Designing a minibinder against an AcrR family regulator

The site on this AcrR family transcriptional regulator from Actinomycetes posed a problem of mixed chemistry. Its helices and loops placed leucine, phenylalanine, alanine and proline beside glutamine, serine and arginine, so a binder had to cover nonpolar surface without stranding the polar groups around it. Every structure and binding outcome described here came from computation, and none from measurement.

Target sequence: MDAIPGPHRSAGGLLPVGRERSDAAANRARILASAAVLSDQRGLANLRMDEVAEHAGVGVGTIYRRFGDRSGLILALVDHSEVEFQQAFLFGPPPLGPGADPLARIRAFVRAFVDRVVLRGEALLVAETSAPFGRFSRAYGLHHTHLASQIAAADPEADAAWLADAVLAAMSAELVQYQLDERRWTAERIVDGVLTLVAASVRTTS

Starting binder, 68 residues: MDVLEKFFEKFDKKIDKAVKSLGKGGGKPYNPDERKRAYKKVLEDMYEETDDEEVIDLIEFMLELLAR

Here is the predicted structure of the unmutated complex.
């Protein structure tokens, strides 16, 4: 008989787990939500750790312990925003998510991507330049593969991989920020231009 | 890149069928939990159908993303 069980898989656990840890997760979520709100209202350049702490209802020491410094908070905000974007185009409602034709999905992707750069451009640029080849991260790979798959579905004859790179380059954080800030173009103009490039490059049957 | 593009083509088709089945069942209006379960089932089925390391890595990543 196996009456004396071997060590239980959960024989007393090394660390407490469960509902009590949700306060820490709730604090992180509140801090990131507050950082997003303040960044949207004031711009990333004006984002201050103490103001984020006050808005989130946490001590400023808590923010420093969790994020290290302002750069760490900015990178966490970018990561949070990226998770939301990935969830939207992979699992969200159409047309950004599944359930629309490829061209409709491409158009929604371009609009959502540019909208993110409008709102998060400084943070995105920081993330892209934080390491050598930082813009060619795992997130870029996912954006590229998704976009390439939709281009290929719309036009099987296209060089979808190259076109996906071209479309993403046209929406780089640096270029879009320059267009918005120095040329004073609208987000609508930028999106329309990218979509015109896509339409000229992809032959669809309609 | 071709293998991952083909993965998304197949994934999109399977998701489209699964989502349309939810709407045609005559049940409740759009339910995010039912949609999430459908995505998870599709990903798990495709995980069992492949031995390609890149596809496996992508599916595991997508399952983690879905769970968040």
């Amino acid at each position: 008989m196996d009456a004396i069980p071997g060590p239980h898989r959960s024989a007393g656990g090394l660390l407490p787990v469960g509902r009590e840890r949700s306060d820490a997760a709730a604090n992180r979520a509140r801090i990131l939500a507050s950082a997003a709100v303040l960044s949207d209202q004031r711009g990333l350049a004006n984002l201050r750790m103490d103001e984020v702490a006050e808005h989130a209802g946490v001590g400023v020491g808590t923010i420093y312990r969790r994020f290290g410094d302002r750069s760490g908070l900015i990178l966490a905000l970018v990561d949070h925003s990226e998770v939301e974007f990935q969830q939207a185009f992979l699992f969200g409602p159409p047309p950004l998510g599944p359930g629309a034709d490829p061209l409709a999905r491409i158009r929604a992707f371009v609009r959502a991507f540019v909208d993110r750069v409008v709102l998060r451009g400084e943070a995105l640029l920081v993330a892209e330049t934080s390491a050598p080849f930082g813009r060619f991260s795992r997130a870029y790979g996912l954006h590229h593969t998704h976009l390439a798959s939709q281009i290929a579905a719309a036009d099987p004859e296209a060089d979808a991989a190259w076109l996906a790179d071209a479309v993403l380059a046209a929406m780089s954080a640096e270029l879009v920020q320059y267009q918005l800030d120095e040329r004073r173009w609208t987000a609508e103009r930028i999106v329309d231009g990218v979509l015109t490039l896509v339409a000229a490059s992809v032959r669809t049957t309609s | 890149m071709d293998v991952l593009e083909k993965f998304f083509e197949k994934f999109d088709k399977k998701i489209d069928k699964a989502v349309k089945s939810l709407g045609k069942g005559g049940g409740k209006p759009y339910n995010p939990d039912e949609r999430k379960r459908a995505y998870k089932k599709v990903l798990e089925d495709m995980y069992e159908e492949t031995d390609d390391e890149e596809v496996i890595d992508l599916i595991e990543f997508m399952l983690e993303l879905l769970a968040r």

In the starting model, the binder's first helix lay against the target around T145 and reached toward P98. Its second helix met target F91 and P98, and its third covered the target's surface from V83 to F91, along with L142. Each design added substitutions to the template, meaning the best binder so far, and was compared with it.

Against the target, F8N/Y39M made for an essentially unchanged binder in the prediction. F8, in the first helix, had rested against target L90, L142 and T145, whereas asparagine only grazed T145, H146 and S149. In the second helix, M39 kept contact with target F91 but lost the tyrosine's hydrogen bond to that residue's backbone and its contact with P98. Binder R35 picked up a hydrogen bond to the F91 backbone, which may have compensated, while binder F61 left target Q86. The starting binder remained the template.

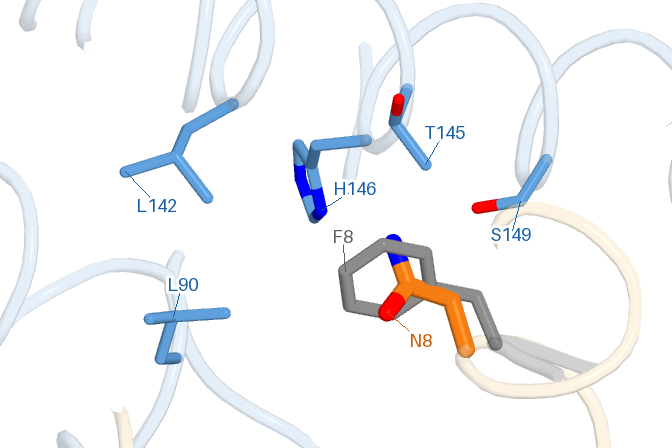
F8N is shown near target L90, L142, T145, H146 and S149, with the old side chain gray, the new one orange and target residues blue. Here and below, any dashes link polar atoms that lie close in one sampled model; the text goes by what most predictions agree on, which may be fewer bonds.

The D12N form of the binder was predicted to grip the target more tightly. This first-helix aspartate had formed a salt bridge with target R105 and a hydrogen bond with Q150, and asparagine traded both for a hydrogen bond to S149. A carboxylate is costly to strip of water, so a neutral amide may have suited this spot better even without the salt bridge. D12N was carried into the template.

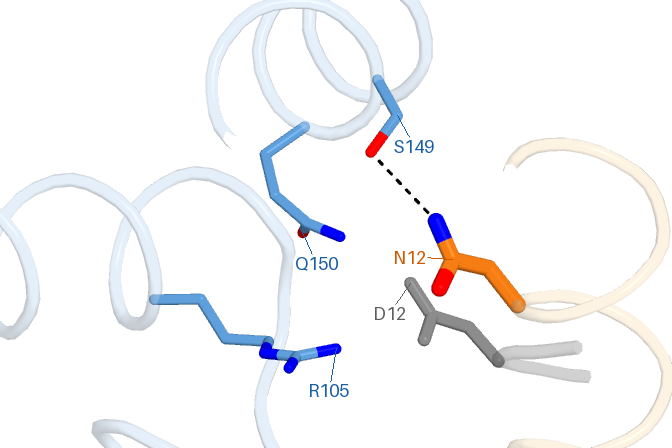
D12N is shown with target R105, S149 and Q150.

With F8I/F61E, predicted binding weakened. I8 lay against target T145 and S149, no longer reaching L90 or L142. In the third helix, F61 had leaned on target Q86, and glutamate instead formed a salt bridge with R138. That ion pair apparently did not repay the loss of two aromatic rings, though the cost could not be assigned to either substitution alone. Both were dropped.

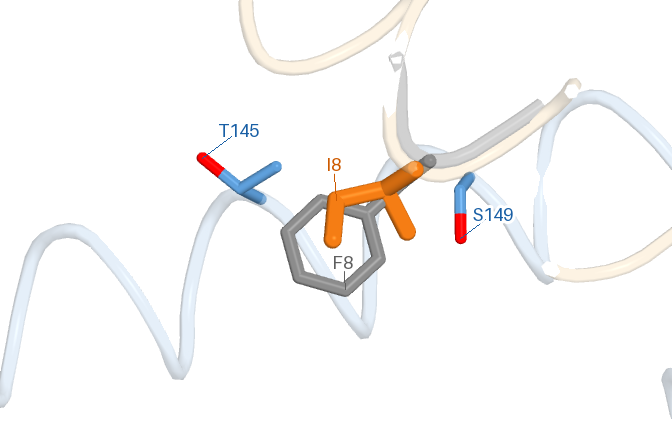
F8I is shown with target T145 and S149, the old binder overlaid on the new pose.

M62H/L65M made for a far worse predicted binder and was discarded. In the template's third helix, M62 covered target L90 and F91, while L65 touched V83, Q86, Q87 and F91 and hydrogen-bonded to Q87 through its backbone. The variant could not be placed reliably on the target, leaving no new contacts to interpret. A polar ring at 62 and a more flexible chain at 65 may have disrupted the fit over this nonpolar patch.

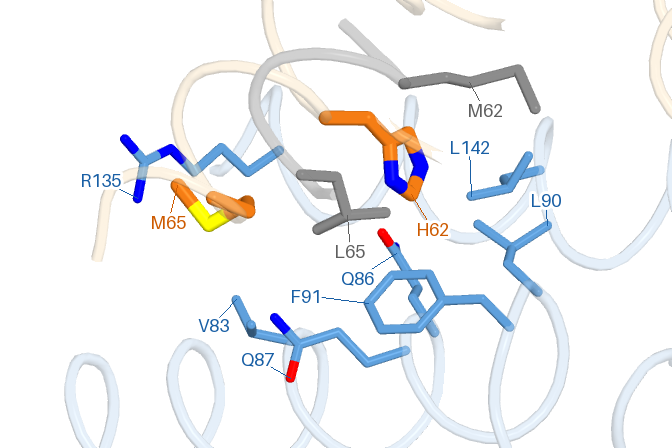
M62H and L65M are shown near target V83, Q86, Q87, L90 and F91.

The F61K form was expected to hold the target less tightly. Where phenylalanine had sat against target Q86, lysine merely brushed Q86 and L142. This substitution came alone, so it showed that position 61 mattered. Since glutamate had also appeared there in a weaker design, the position seemed to suit a nonpolar ring better than a charge of either sign. The template kept F61.

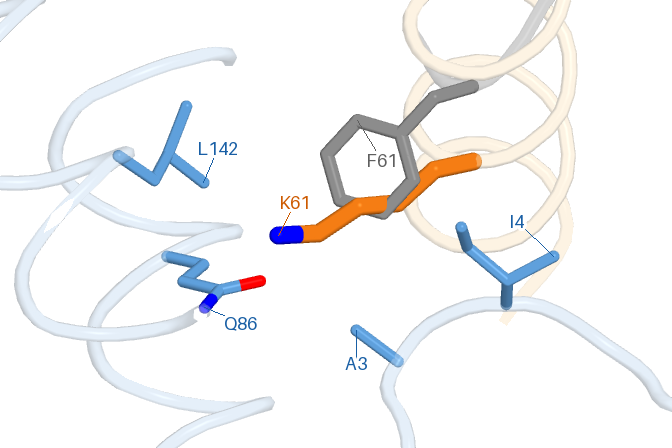
F61K is shown with target A3, I4, Q86 and L142.

With F8W, modelled binding held steady. Tryptophan preserved the contacts with target L90, L142 and T145 and added S149, while binder L65 slipped away from target V83. Position 8 evidently had room for a larger ring but gained nothing from it. Together with the asparagine design, this suggested a fairly tolerant position, and F8 stayed.

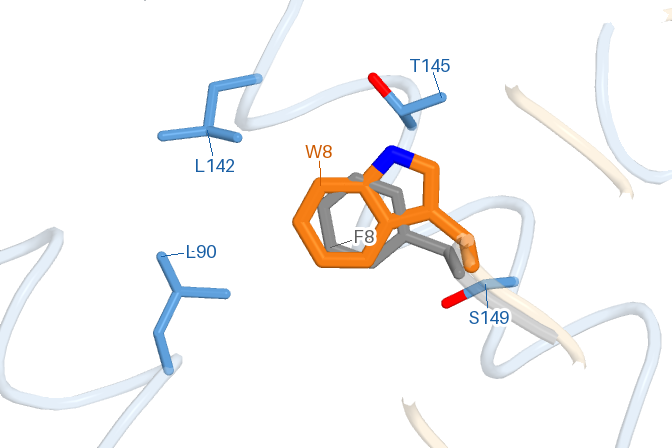
F8W is shown with target L90, L142, T145 and S149, the old binder overlaid on the new pose.

E5Q made for a binder of about the same predicted strength. Near the start of the first helix, the template's glutamate only skimmed target T145 and A161, and glutamine similarly skimmed T145 and A148. Removing the charge left a polar side chain with little hold on these small residues, and the substitution was not kept.

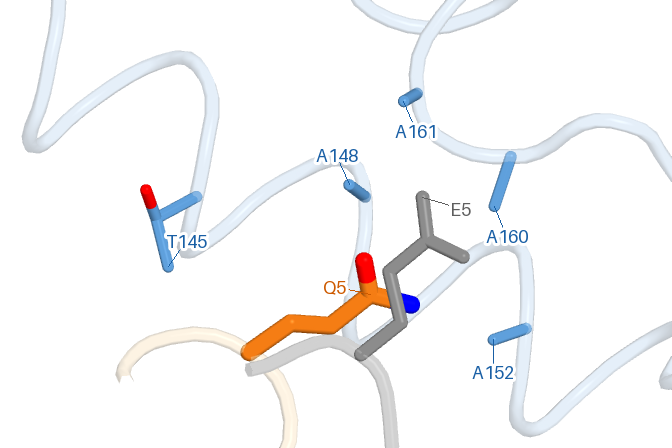
E5Q is shown with target T145, A148, A152, A160 and A161.

The N12L/L43M form had a weaker predicted grip. Leucine could not reproduce the hydrogen bond from N12 to target S149 and made only glancing contact with H146, S149 and Q150. In the second helix, M43 touched target F91 as leucine had. The lost hydrogen bond was the more visible explanation, although the methionine may have contributed. The template kept both original residues.

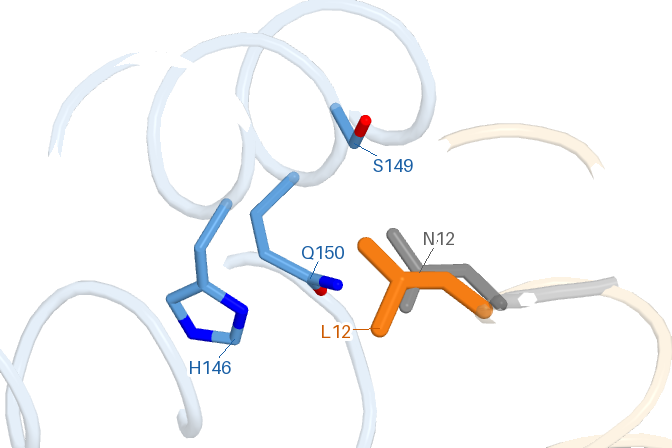
N12L is shown with target H146, S149 and Q150, the old binder overlaid on the new pose.

With L4P/Y39F, predicted binding improved. Position 4 remained at the fringe of target T145, and F39 lay against target F91 and P98 just as tyrosine had. In this template the tyrosine had no hydrogen bond to the target, so shedding its hydroxyl may have eased burial. Binder F11 also gained contact with target F91, and binder R35 gained a hydrogen bond to the backbone of G92. Neither substitution was isolated, and both entered the template.

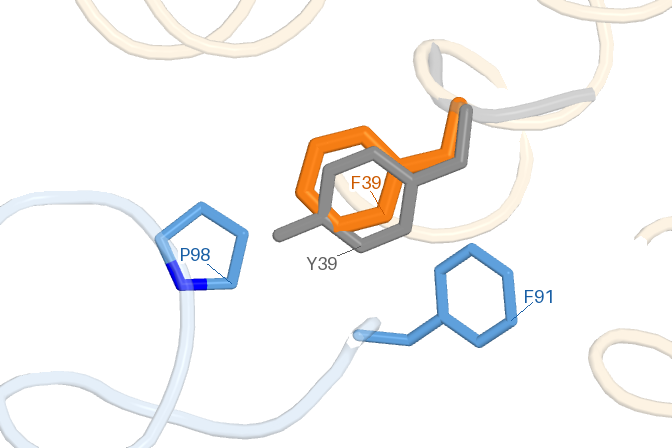
Y39F is shown with target F91 and P98, the old binder overlaid on the new pose.

I15A/L66T made for a worse binder in the calculation. A15, in the first helix, still touched target P98, and T66, in the third, still touched F91. New hydrogen bonds even appeared, from binder N12 to target R105 and from binder D16 to the backbone of G99. The contacts therefore did not explain the decline, and the pair was set aside.

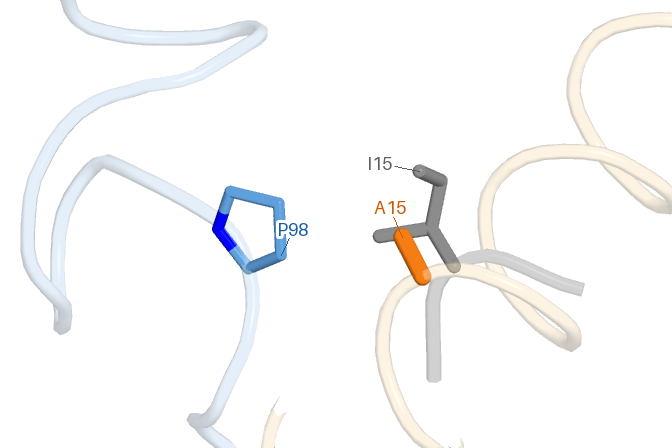
I15A is shown with target P98.

The P4N form was predicted to grip about as tightly as the template. Asparagine, like proline and leucine before it, scarcely reached target T145. This indifference hinted that the earlier gain owed more to F39 than to proline itself, without proving it. P4 remained.

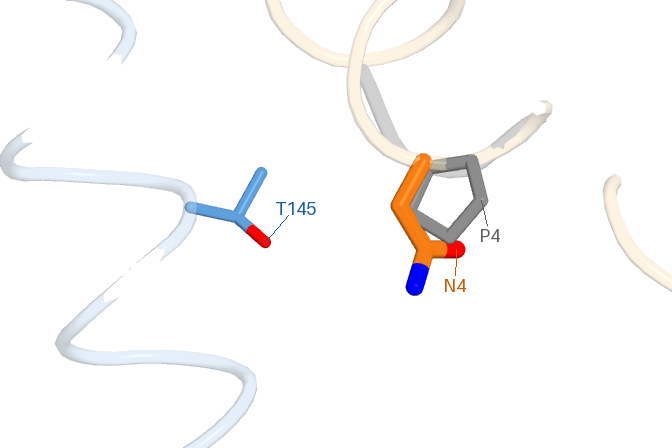
P4N is shown with target T145.

With F61Y/M62R, predicted binding fell sharply. F61, which in this template rested on target L142, gave way to a tyrosine that lay against Q86 and hydrogen-bonded to it. R62 retained contact with target F91 but lost L90. Placing a charged group over that nonpolar patch was a plausible cause. Both designs that replaced M62 had fared very badly, but each carried another substitution, so its importance remained an inference. The template was unchanged.

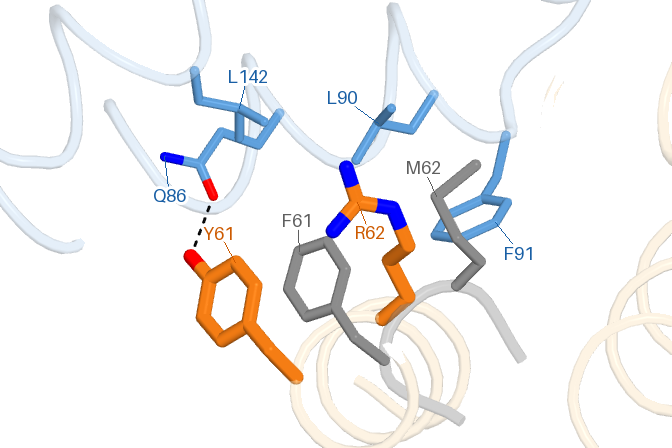
F61Y and M62R are shown with target Q86, L90, F91 and L142.

E5I/E9M made for a better predicted binder. In the first helix, E5 had only grazed target A161, and E9 had made no consistent contact. I5 now settled against target T145, A148, S149 and A161, while M9 covered S149, A152 and A153. Binder F8 gained target H146, although binder F11 lost F91. Small alanines leave a shallow nonpolar surface, which these hydrophobic side chains could probably cover better than glutamates, or the glutamine tried at 5. The pair joined the template.

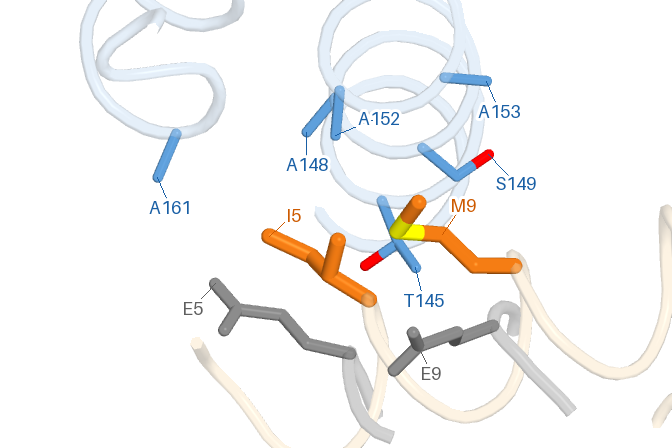
E5I and E9M are shown with target T145, A148, S149, A152, A153 and A161.

The I5L/R35V form gripped less tightly in the prediction. Leucine kept target A148 and S149 but lost T145 and A161, perhaps because it branches farther from the backbone than isoleucine. In the second helix, R35 had hydrogen-bonded to the backbone of target G92 and P98, whereas valine made no lasting contact. Binder L43 also lost target F91. Either substitution could have accounted for the decline, and neither was kept.

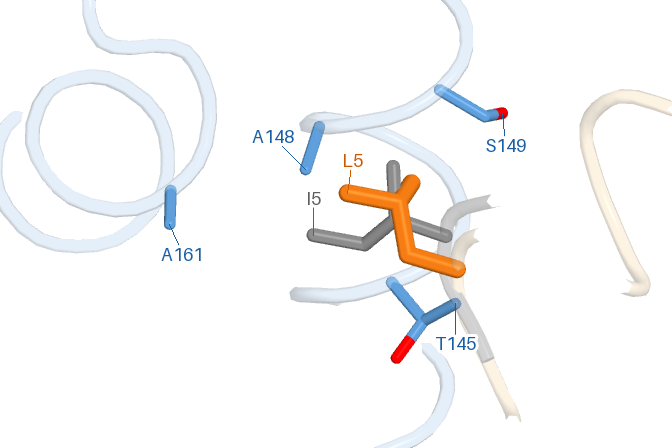
I5L is shown with target T145, A148, S149 and A161.

With D51T/L66N, computed binding stayed about level. Position 51, in a binder loop, did not engage the target with either residue. N66 still lay against target F91, suggesting that this position near the binder's end could accept a polar side chain. The template stood.

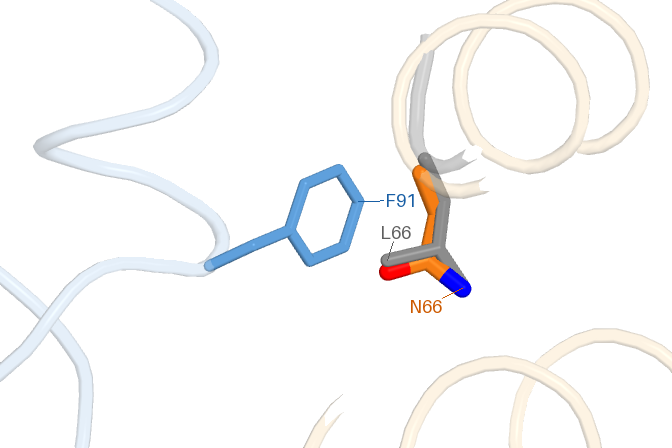
L66N is shown with target F91.

I15A/L66N made for a binder with much the same predicted affinity. A15 maintained contact with target P98 and N66 with F91, while binder F11 regained F91 and binder D16 hydrogen-bonded to the backbone of G99. Alanine at 15 was thus tolerated here. That cast suspicion on threonine in the earlier I15A/L66T design, though the templates differed. These substitutions were not adopted.

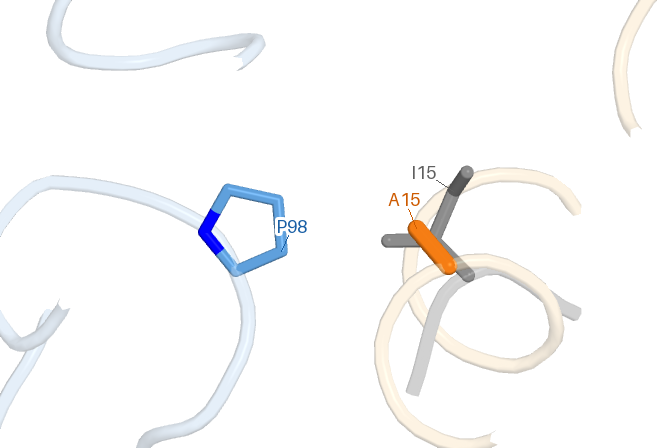
I15A is shown with target P98.

The best design overall carried L4P/E5I/E9M/D12N/Y39F. It was predicted to bind far better than the starting binder, with a confidently modelled interface.

Its sequence was: MDVPIKFFMKFNKKIDKAVKSLGKGGGKPYNPDERKRAFKKVLEDMYEETDDEEVIDLIEFMLELLAR

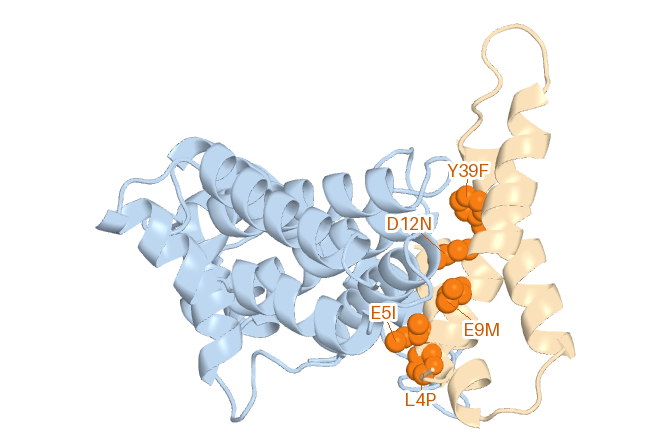
The whole final complex is shown with the target pale blue, the binder pale orange and the side chains that differ from the start as orange spheres.

The predictions favored a binder that covered two nonpolar regions of this target. Around target L90 and F91, they favored hydrophobic side chains, with M62 and L65 in the third helix, F39 and L43 in the second, and F61 beside target L142. On the alanine-rich face from target T145 to A161, they favored the pair I5 and M9 over glutamates. The preferred polar contacts came from a neutral N12 bonding to target S149 and, less certainly, from R35 reaching the backbone of target G92 and P98.

Binder positions 4, 8, 15, 51 and 66 each accepted some change, though I8 and T66 appeared in weaker designs. The predictions argued against a charge at 61, against aspartate at 12 and, with the caution due to paired substitutions, against leucine at 12 and polar or charged replacements for M62. They favored well-fitted nonpolar coverage over added salt bridges or hydrogen bonds for their own sake.